# Reading a minibinder interface on a PaaI family thioesterase

The starting design is an 87-residue helical minibinder, modelled against a PaaI family thioesterase from Methanomicrobia.

Target sequence: MISRIDKAITYLSTSYISAVFQVLFMPVRPDMLNGVGWLQGGLYSALCDEAMALALFTVLEEEEDIATISESTSFLQGIEKGCISAQAKVVKKGRRVAFVEGGVTSRDDGTPLSLTQASFAIIPRRSSRGR

Starting design: SIEVDLSGMSLEELAEVLKREMDKALDAAVGAKGSDMELLAILLERMAEYFYEVVEGLPFAEQERIRAVAFNKAKDIIFRFKRRRRQ

Folding the sequences together gives this model.
Amino acid sequence: MISRIDKAITYLSTSYISAVFQVLFMPVRPDMLNGVGWLQGGLYSALCDEAMALALFTVLEEEEDIATISESTSFLQGIEKGCISAQAKVVKKGRRVAFVEGGVTSRDDGTPLSLTQASFAIIPRRSSRGR
Amino acid sequence: SIEVDLSGMSLEELAEVLKREMDKALDAAVGAKGSDMELLAILLERMAEYFYEVVEGLPFAEQERIRAVAFNKAKDIIFRFKRRRRQ
């Protein structure tokens, strides 16, 4: 169910579904650019992976962990400066497998930069008696 | 936004400030009205904002070191939020 955006304490990534949205930001710096002056593709993926993992942890139990089964990214557009935002939505959480969609956008104007579809195995977290 | 003056801090000091602010954000989220999933989303966005404020101006490699700290702390906070909201 979509809930209202609370403007007092947040920027809002609005979910219109029961899925959990996670939003991460990363400023684009000159030392992140490839040889032609665009943000390295690996950095899009890394930020998106973090957003997807955190989104999954919001619907997982503490005893559960994840391992990537598959991930497919389409790179739509380069960016040379400004800030990027990663979003993730848990599409389906089964007993043993979860499906997640993610993406990276320009924070300034919302332009899509990449789109990701991924699946994760849900596995037991290694136990620790000392926490 | 973080009220402490961050200039001159070592990387370790910055990481500690970040974790402290994330813990404060957790406390506020646990006490707030709203659905658990909405509050958790807001909490995670707030923690991301703190991260970027802390690492602003640092070389990329140093930002990545703090990002690893922030990611692990955020994972811990997610489960602590869920546990505390159920109490």

The binder's helix 3 lies along a target helix running through Glu50, Leu54, Phe57 and Thr58, and reaches the loop containing Glu61 and Glu62. From helix 2, binder Tyr52 meets a target strand at Phe25, Met26 and Pro27, while Leu58 in the following loop forms a backbone hydrogen bond with target Arg29.

All structures and effects on binding described here are computed predictions, not measurements. Each trial makes one substitution in the binder and compares it with the reference, the best design so far, which stays the same unless a substitution is carried forward.

## Trial 1: F79Y

Binder Phe79, in helix 3, rests against target Phe57, Glu61 and Glu62. What does adding a hydroxyl to its ring do?

Result: Predicted binding is about the same. The pose shifts, and Tyr79 contacts target Glu62 and Arg125 and hydrogen-bonds to the Glu64 backbone. Elsewhere, binder Lys75 gains a salt bridge with target Asp65, while binder Ile78 loses target Leu54. Gains and losses seem to cancel.

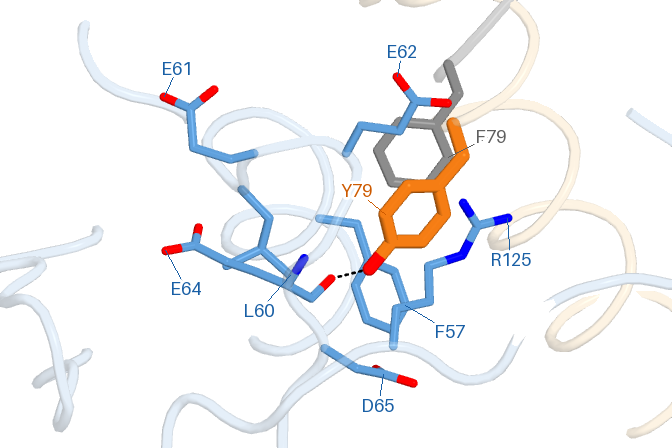
F79Y near target Phe57, Glu62, Glu64 and Arg125, with the old side chain gray, the new one orange and target residues blue. Only one of the repeated predictions is pictured each time, with dashes for its possible hydrogen bonds; a bond that most other predictions lack is treated as absent in the text.

## Trial 2: F71G

In helix 3, binder Phe71 covers target Glu50, Ala53 and Leu54. What happens when its side chain is removed?

Result: The modelled interface deteriorates sharply. Gly71 makes no lasting contact, the binder moves, and its Ile78 leaves target Leu54. The ring probably supplies important nonpolar packing, and glycine may also destabilize the helix.

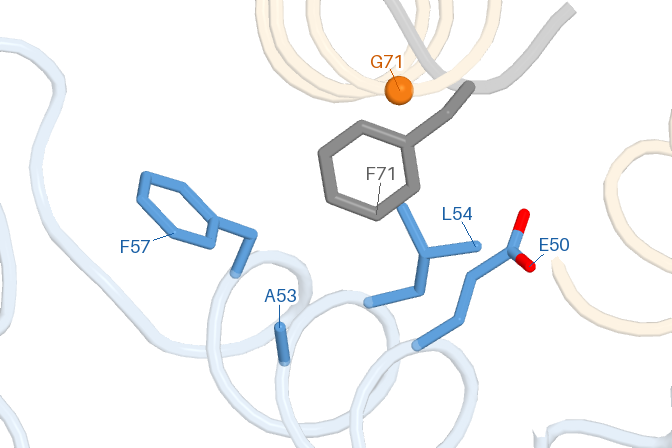
F71G beside target Glu50, Ala53, Leu54 and Phe57.

## Trial 3: R83L

Binder Arg83, late in helix 3, forms a salt bridge with target Glu62. Can leucine take its place?

Result: The substitution is predicted to weaken binding. Leu83 has no stable partner on the target. A shorter, uncharged side chain cannot pair with glutamate, which likely explains the loss.

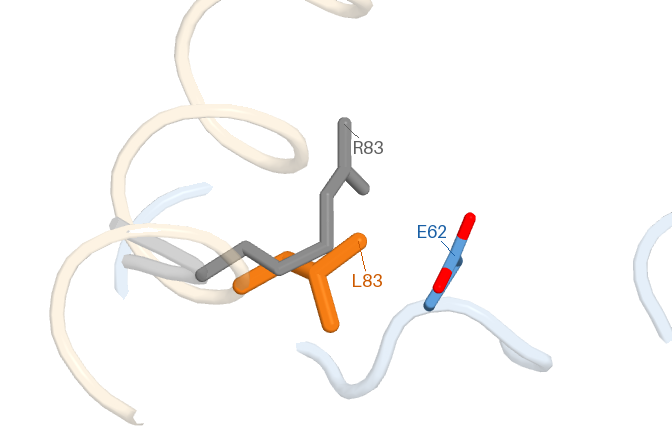
R83L with target Glu62.

## Trial 4: K82A

From helix 3, binder Lys82 hydrogen-bonds to the backbone of target Thr58 and Leu60. How does trimming it to alanine affect the complex?

Result: Predicted binding is much weaker. Ala82 no longer engages the target, and the pose changes. The target helix ends here, leaving backbone carbonyls exposed, and the lysine's positive tip plausibly caps them.

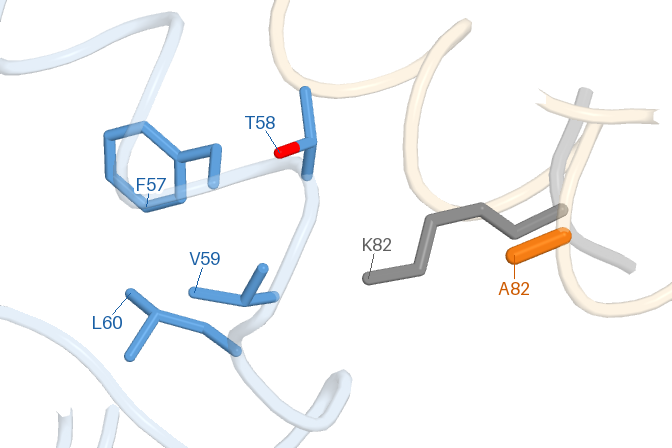
K82A beside target Phe57, Thr58, Val59 and Leu60.

## Trial 5: K75D

Binder Lys75, in helix 3, lies against target Phe57 and near the like charge of target Arg125. What follows from reversing its charge?

Result: The calculation strongly disfavors the substitution. It finds no reliable placement for the binder, so new contacts cannot be read. Aspartate may be too short to cover Phe57, and may be repelled by target Asp65.

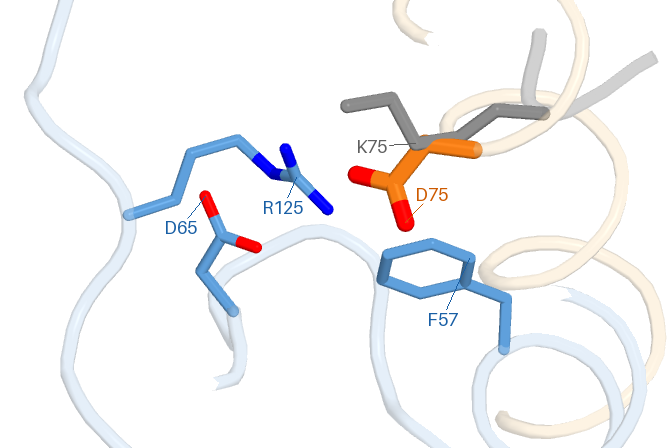
K75D laid onto the reference pose, with target Phe57, Asp65 and Arg125.

## Trial 6: E49K

Binder Glu49, in helix 2, has no persistent contact with the target. Does a positive charge here make a difference?

Result: The modelled interface is essentially unchanged in quality. Lys49 finds no partner either, suggesting that charge matters little here. A salt bridge appears between binder Lys75 and target Asp65, without evident benefit.

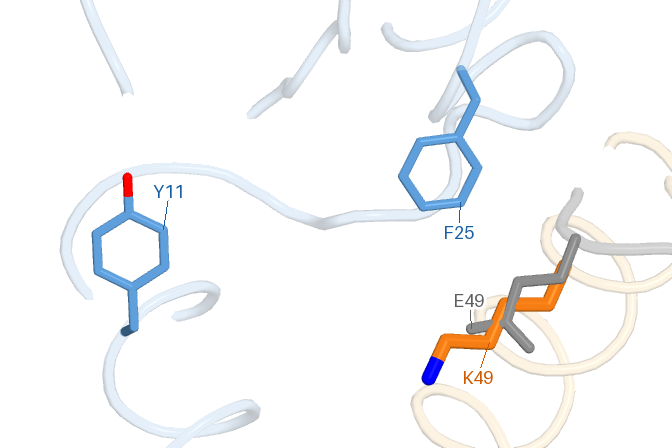
E49K with target Tyr11 and Phe25.

## Trial 7: F71Q

The ring of binder Phe71 spans target Glu50, Ala53 and Leu54. How does polar, flexible glutamine compare?

Result: It is predicted to diminish binding greatly. Gln71 keeps only target Glu50, and binder Ile78 again loses target Leu54. Together with the glycine variant, this suggests that the patch needs broad hydrophobic cover.

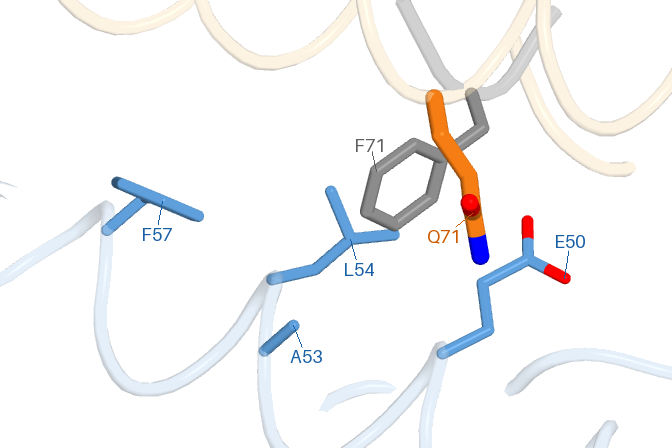
F71Q beside target Glu50, Ala53, Leu54 and Phe57.

## Trial 8: R46H

Binder Arg46, in helix 2, does not consistently touch the target. What does the shorter, mostly neutral histidine do?

Result: Predicted binding stays about level. The pose shifts, but His46 also remains unengaged, so this position appears to contribute little.

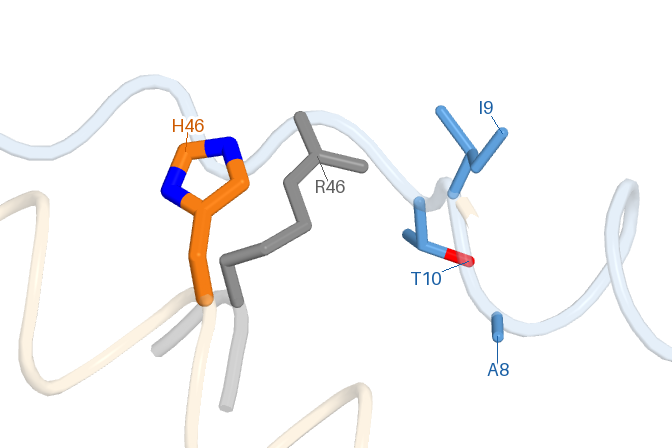
R46H with target Ala8, Ile9 and Thr10.

## Trial 9: P59S

Binder Pro59, in the loop between helices 2 and 3, only grazes target Arg29. What happens with serine there?

Result: The modelled interface improves, and P59S is carried forward into the reference. Ser59 brushes target Arg29 and Asp31, contacts too light to explain the gain. Removing proline's constraint may let the loop settle better against this polar surface.

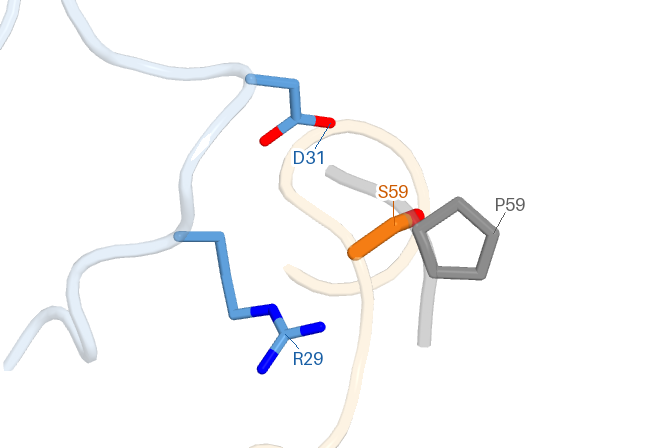
P59S near target Arg29 and Asp31.

## Trial 10: L44F

In the reference, binder Leu44 of helix 2 leans on Gln22 of the target strand. How does a larger, aromatic side chain fare?

Result: The substitution is predicted to weaken binding substantially. Phe44 contacts target Phe21 instead, and the binder repositions. The rigid ring may be too bulky to fit without disturbing the rest of the interface.

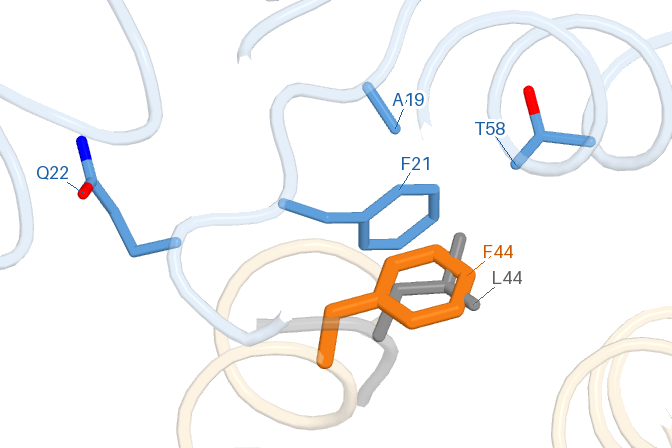
L44F among target Ala19, Phe21, Gln22 and Thr58.

## Trial 11: F79R

Binder Phe79 sits by target Phe57 and the acidic Glu61 and Glu62. What does arginine do in this setting?

Result: Predicted binding is far weaker. Arg79 retains target Phe57, hydrogen-bonds to the Glu64 backbone and forms a salt bridge with Asp65, but leaves Glu61 and Glu62 and approaches the positive Arg125. Repulsion and loss of the aromatic ring, which tyrosine preserves, probably outweigh the new bonds.

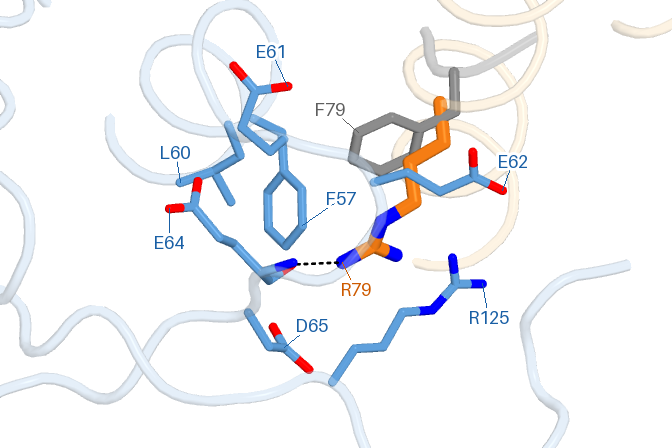
F79R with target Phe57, Glu61, Glu62, Glu64, Asp65 and Arg125.

## Trial 12: K82N

In the current reference, binder Lys82 hydrogen-bonds to the backbone of target Phe57, Thr58 and Leu60. Can asparagine, also a hydrogen-bond donor, stand in?

Result: The modelled interface deteriorates markedly. Asn82 bonds only to the target Thr58 backbone, and binder Ala74 loses target Leu54. A short, neutral amide seems unable to cap the helix as lysine does.

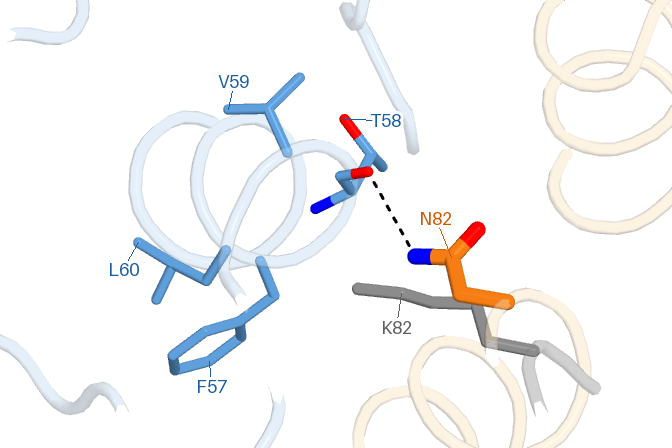
K82N beside target Phe57, Thr58, Val59 and Leu60.

## Trial 13: I78L

Binder Ile78, in helix 3, nestles among target Leu54, Phe57 and Thr58. What is the effect of its isomer, leucine?

Result: This substitution is heavily disfavored by the calculation. Leu78 keeps target Phe57 and Thr58, but both it and binder Ala74 lose target Leu54. The two side chains are similarly hydrophobic, so the position of the branch likely decides the fit.

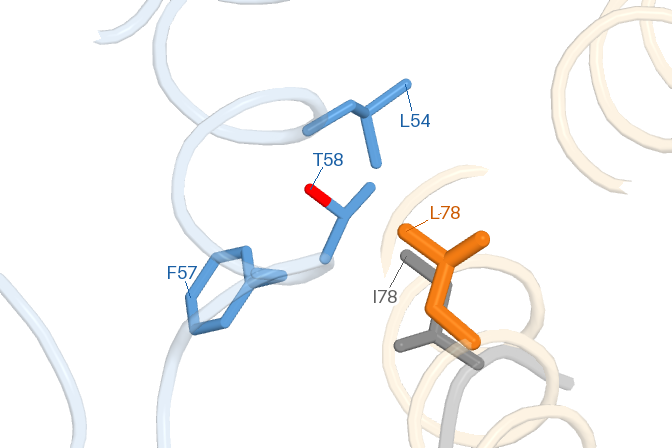
I78L among target Leu54, Phe57 and Thr58.

## Trial 14: F60I

At the start of helix 3, binder Phe60 contacts target Met32 and Leu43 and makes a backbone hydrogen bond with Asp31. How does isoleucine compare?

Result: It is predicted to diminish binding. Ile60 touches target Asp31 and Met32 but loses Leu43 and the hydrogen bond, although binder Leu58 gains a backbone bond to target Arg29. The smaller side chain apparently lacks the ring's reach.

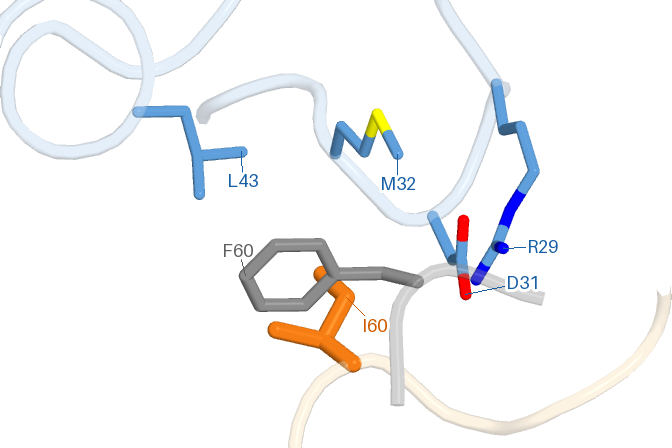
F60I with target Arg29, Asp31, Met32 and Leu43.

## Trial 15: K82E

Binder Lys82 donates hydrogen bonds to the backbone of target Phe57, Thr58 and Leu60. What happens with a negative side chain?

Result: Predicted binding is much weaker, and no dependable pose emerges. Charged glutamate cannot donate these bonds and would probably be repelled by the carbonyl oxygens at the helix end.

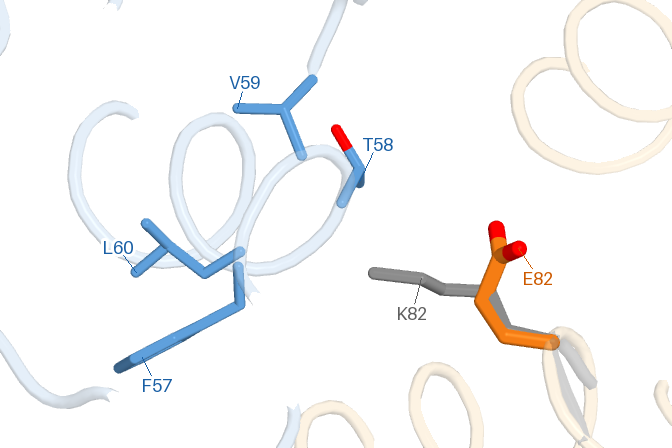
K82E laid onto the reference pose, with target Phe57, Thr58, Val59 and Leu60.

## Trial 16: K82Q

Glutamine is neutral, but longer than asparagine. Can it take over the bonds from binder Lys82 to the backbone of target Phe57, Thr58 and Leu60?

Result: The modelled interface deteriorates severely. Gln82 touches target Thr58 and bonds to its backbone alone, while binder Ala74 loses target Leu54. The variants at this position together point to a need for both reach and positive charge.

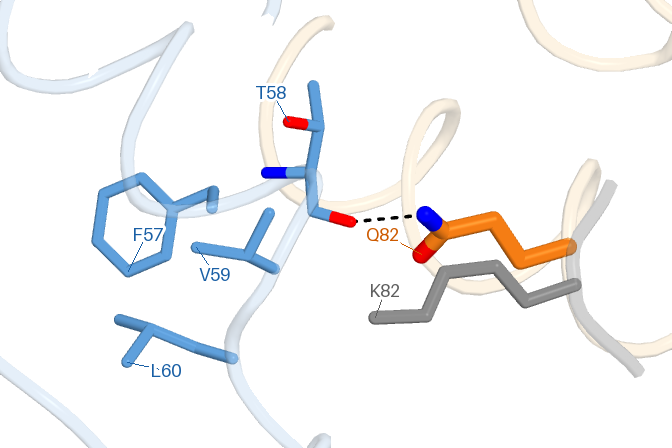
K82Q beside target Phe57, Thr58, Val59 and Leu60.

## Trial 17: F79K

Binder Phe79 lies across target Phe57, Glu61 and Glu62. How does lysine, slimmer than arginine, fare in its place?

Result: The substitution is predicted to weaken binding greatly. The pose moves, and Lys79 gives up the ring's partners to lie against the like-charged target Arg125. Despite the nearby glutamates, this site seems to prefer an uncharged aromatic side chain.

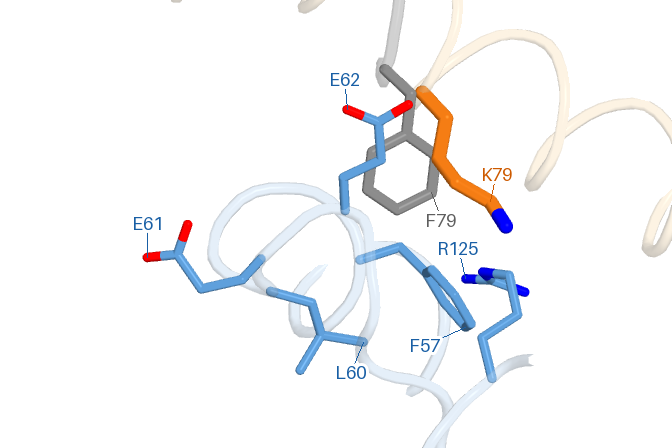
F79K with target Phe57, Leu60, Glu61, Glu62 and Arg125.

## Trial 18: A70Y

Binder Ala70, in helix 3, makes no sustained contact with the target. What does a large tyrosine do here?

Result: It is predicted to boost binding strongly, and A70Y joins P59S in the reference. Tyr70 hydrogen-bonds to the backbone of target Val23 and rests against Leu24. In helix 2, binder Ala41 now meets target Phe21, and binder Glu45 contacts target Gln22 and forms a backbone-to-backbone hydrogen bond with it. Tyrosine likely fills unused space and helps seat the target strand against the binder.

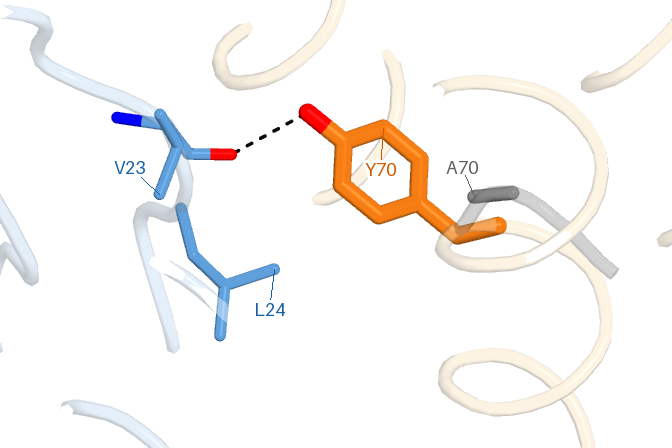
A70Y with target Val23 and Leu24.

## Trial 19: E64Q

Binder Glu64, in helix 3, lightly skims target Met26 and Leu43. Does removing its charge matter?

Result: Predicted binding hardly changes. Gln64 holds no regular contact, suggesting that the position is peripheral, and the substitution is not kept.

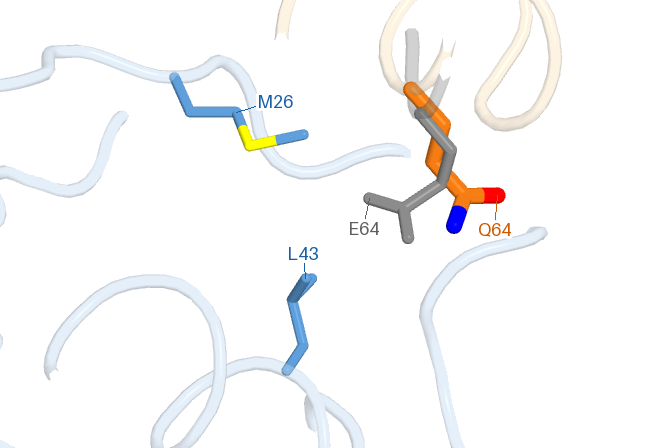
E64Q near target Met26 and Leu43.

## The final design

The best design combines P59S and A70Y. Its interface is modelled with confidence, and its predicted binding is far stronger than that of the starting design.

Final design: SIEVDLSGMSLEELAEVLKREMDKALDAAVGAKGSDMELLAILLERMAEYFYEVVEGLSFAEQERIRAVYFNKAKDIIFRFKRRRRQ

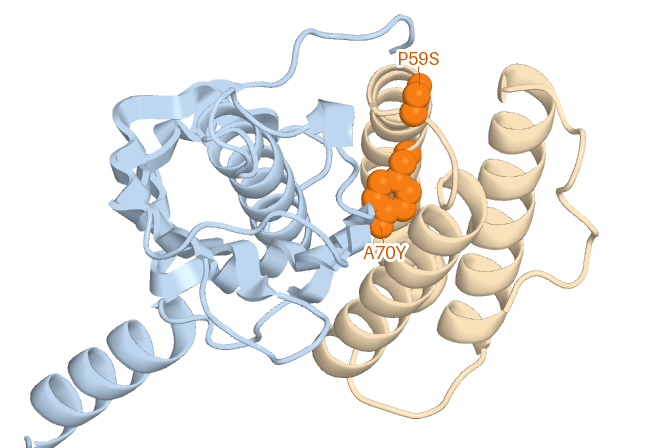
The final complex, with the target pale blue, the binder pale orange and the side chains that differ from the start as orange spheres.

## What this target wants from a binder

The predictions favor a closely fitted hydrophobic face along the target helix at Ala53, Leu54, Phe57 and Thr58, supplied by binder Phe71 and Ile78. Beyond it, they favor phenylalanine or tyrosine at binder position 79, Lys82 to cap the target helix, and Arg83 to pair with target Glu62. Binder Lys75, which covers target Phe57, is strongly preferred to aspartate.

Along the target strand, the calculation favors binder Tyr70, whose ring and hydroxyl suit target Leu24 and the Val23 backbone. Past the strand, it prefers serine to proline at binder position 59, and phenylalanine to isoleucine at 60, where the ring reaches target Met32 and Leu43.

The predictions argue against stripping the ring from binder position 71, altering the branching at 78, placing a positive charge at 79, replacing Lys82 with a neutral or acidic residue, or enlarging Leu44 to phenylalanine. Binder positions 46, 49 and 64 appear tolerant of the substitutions tried.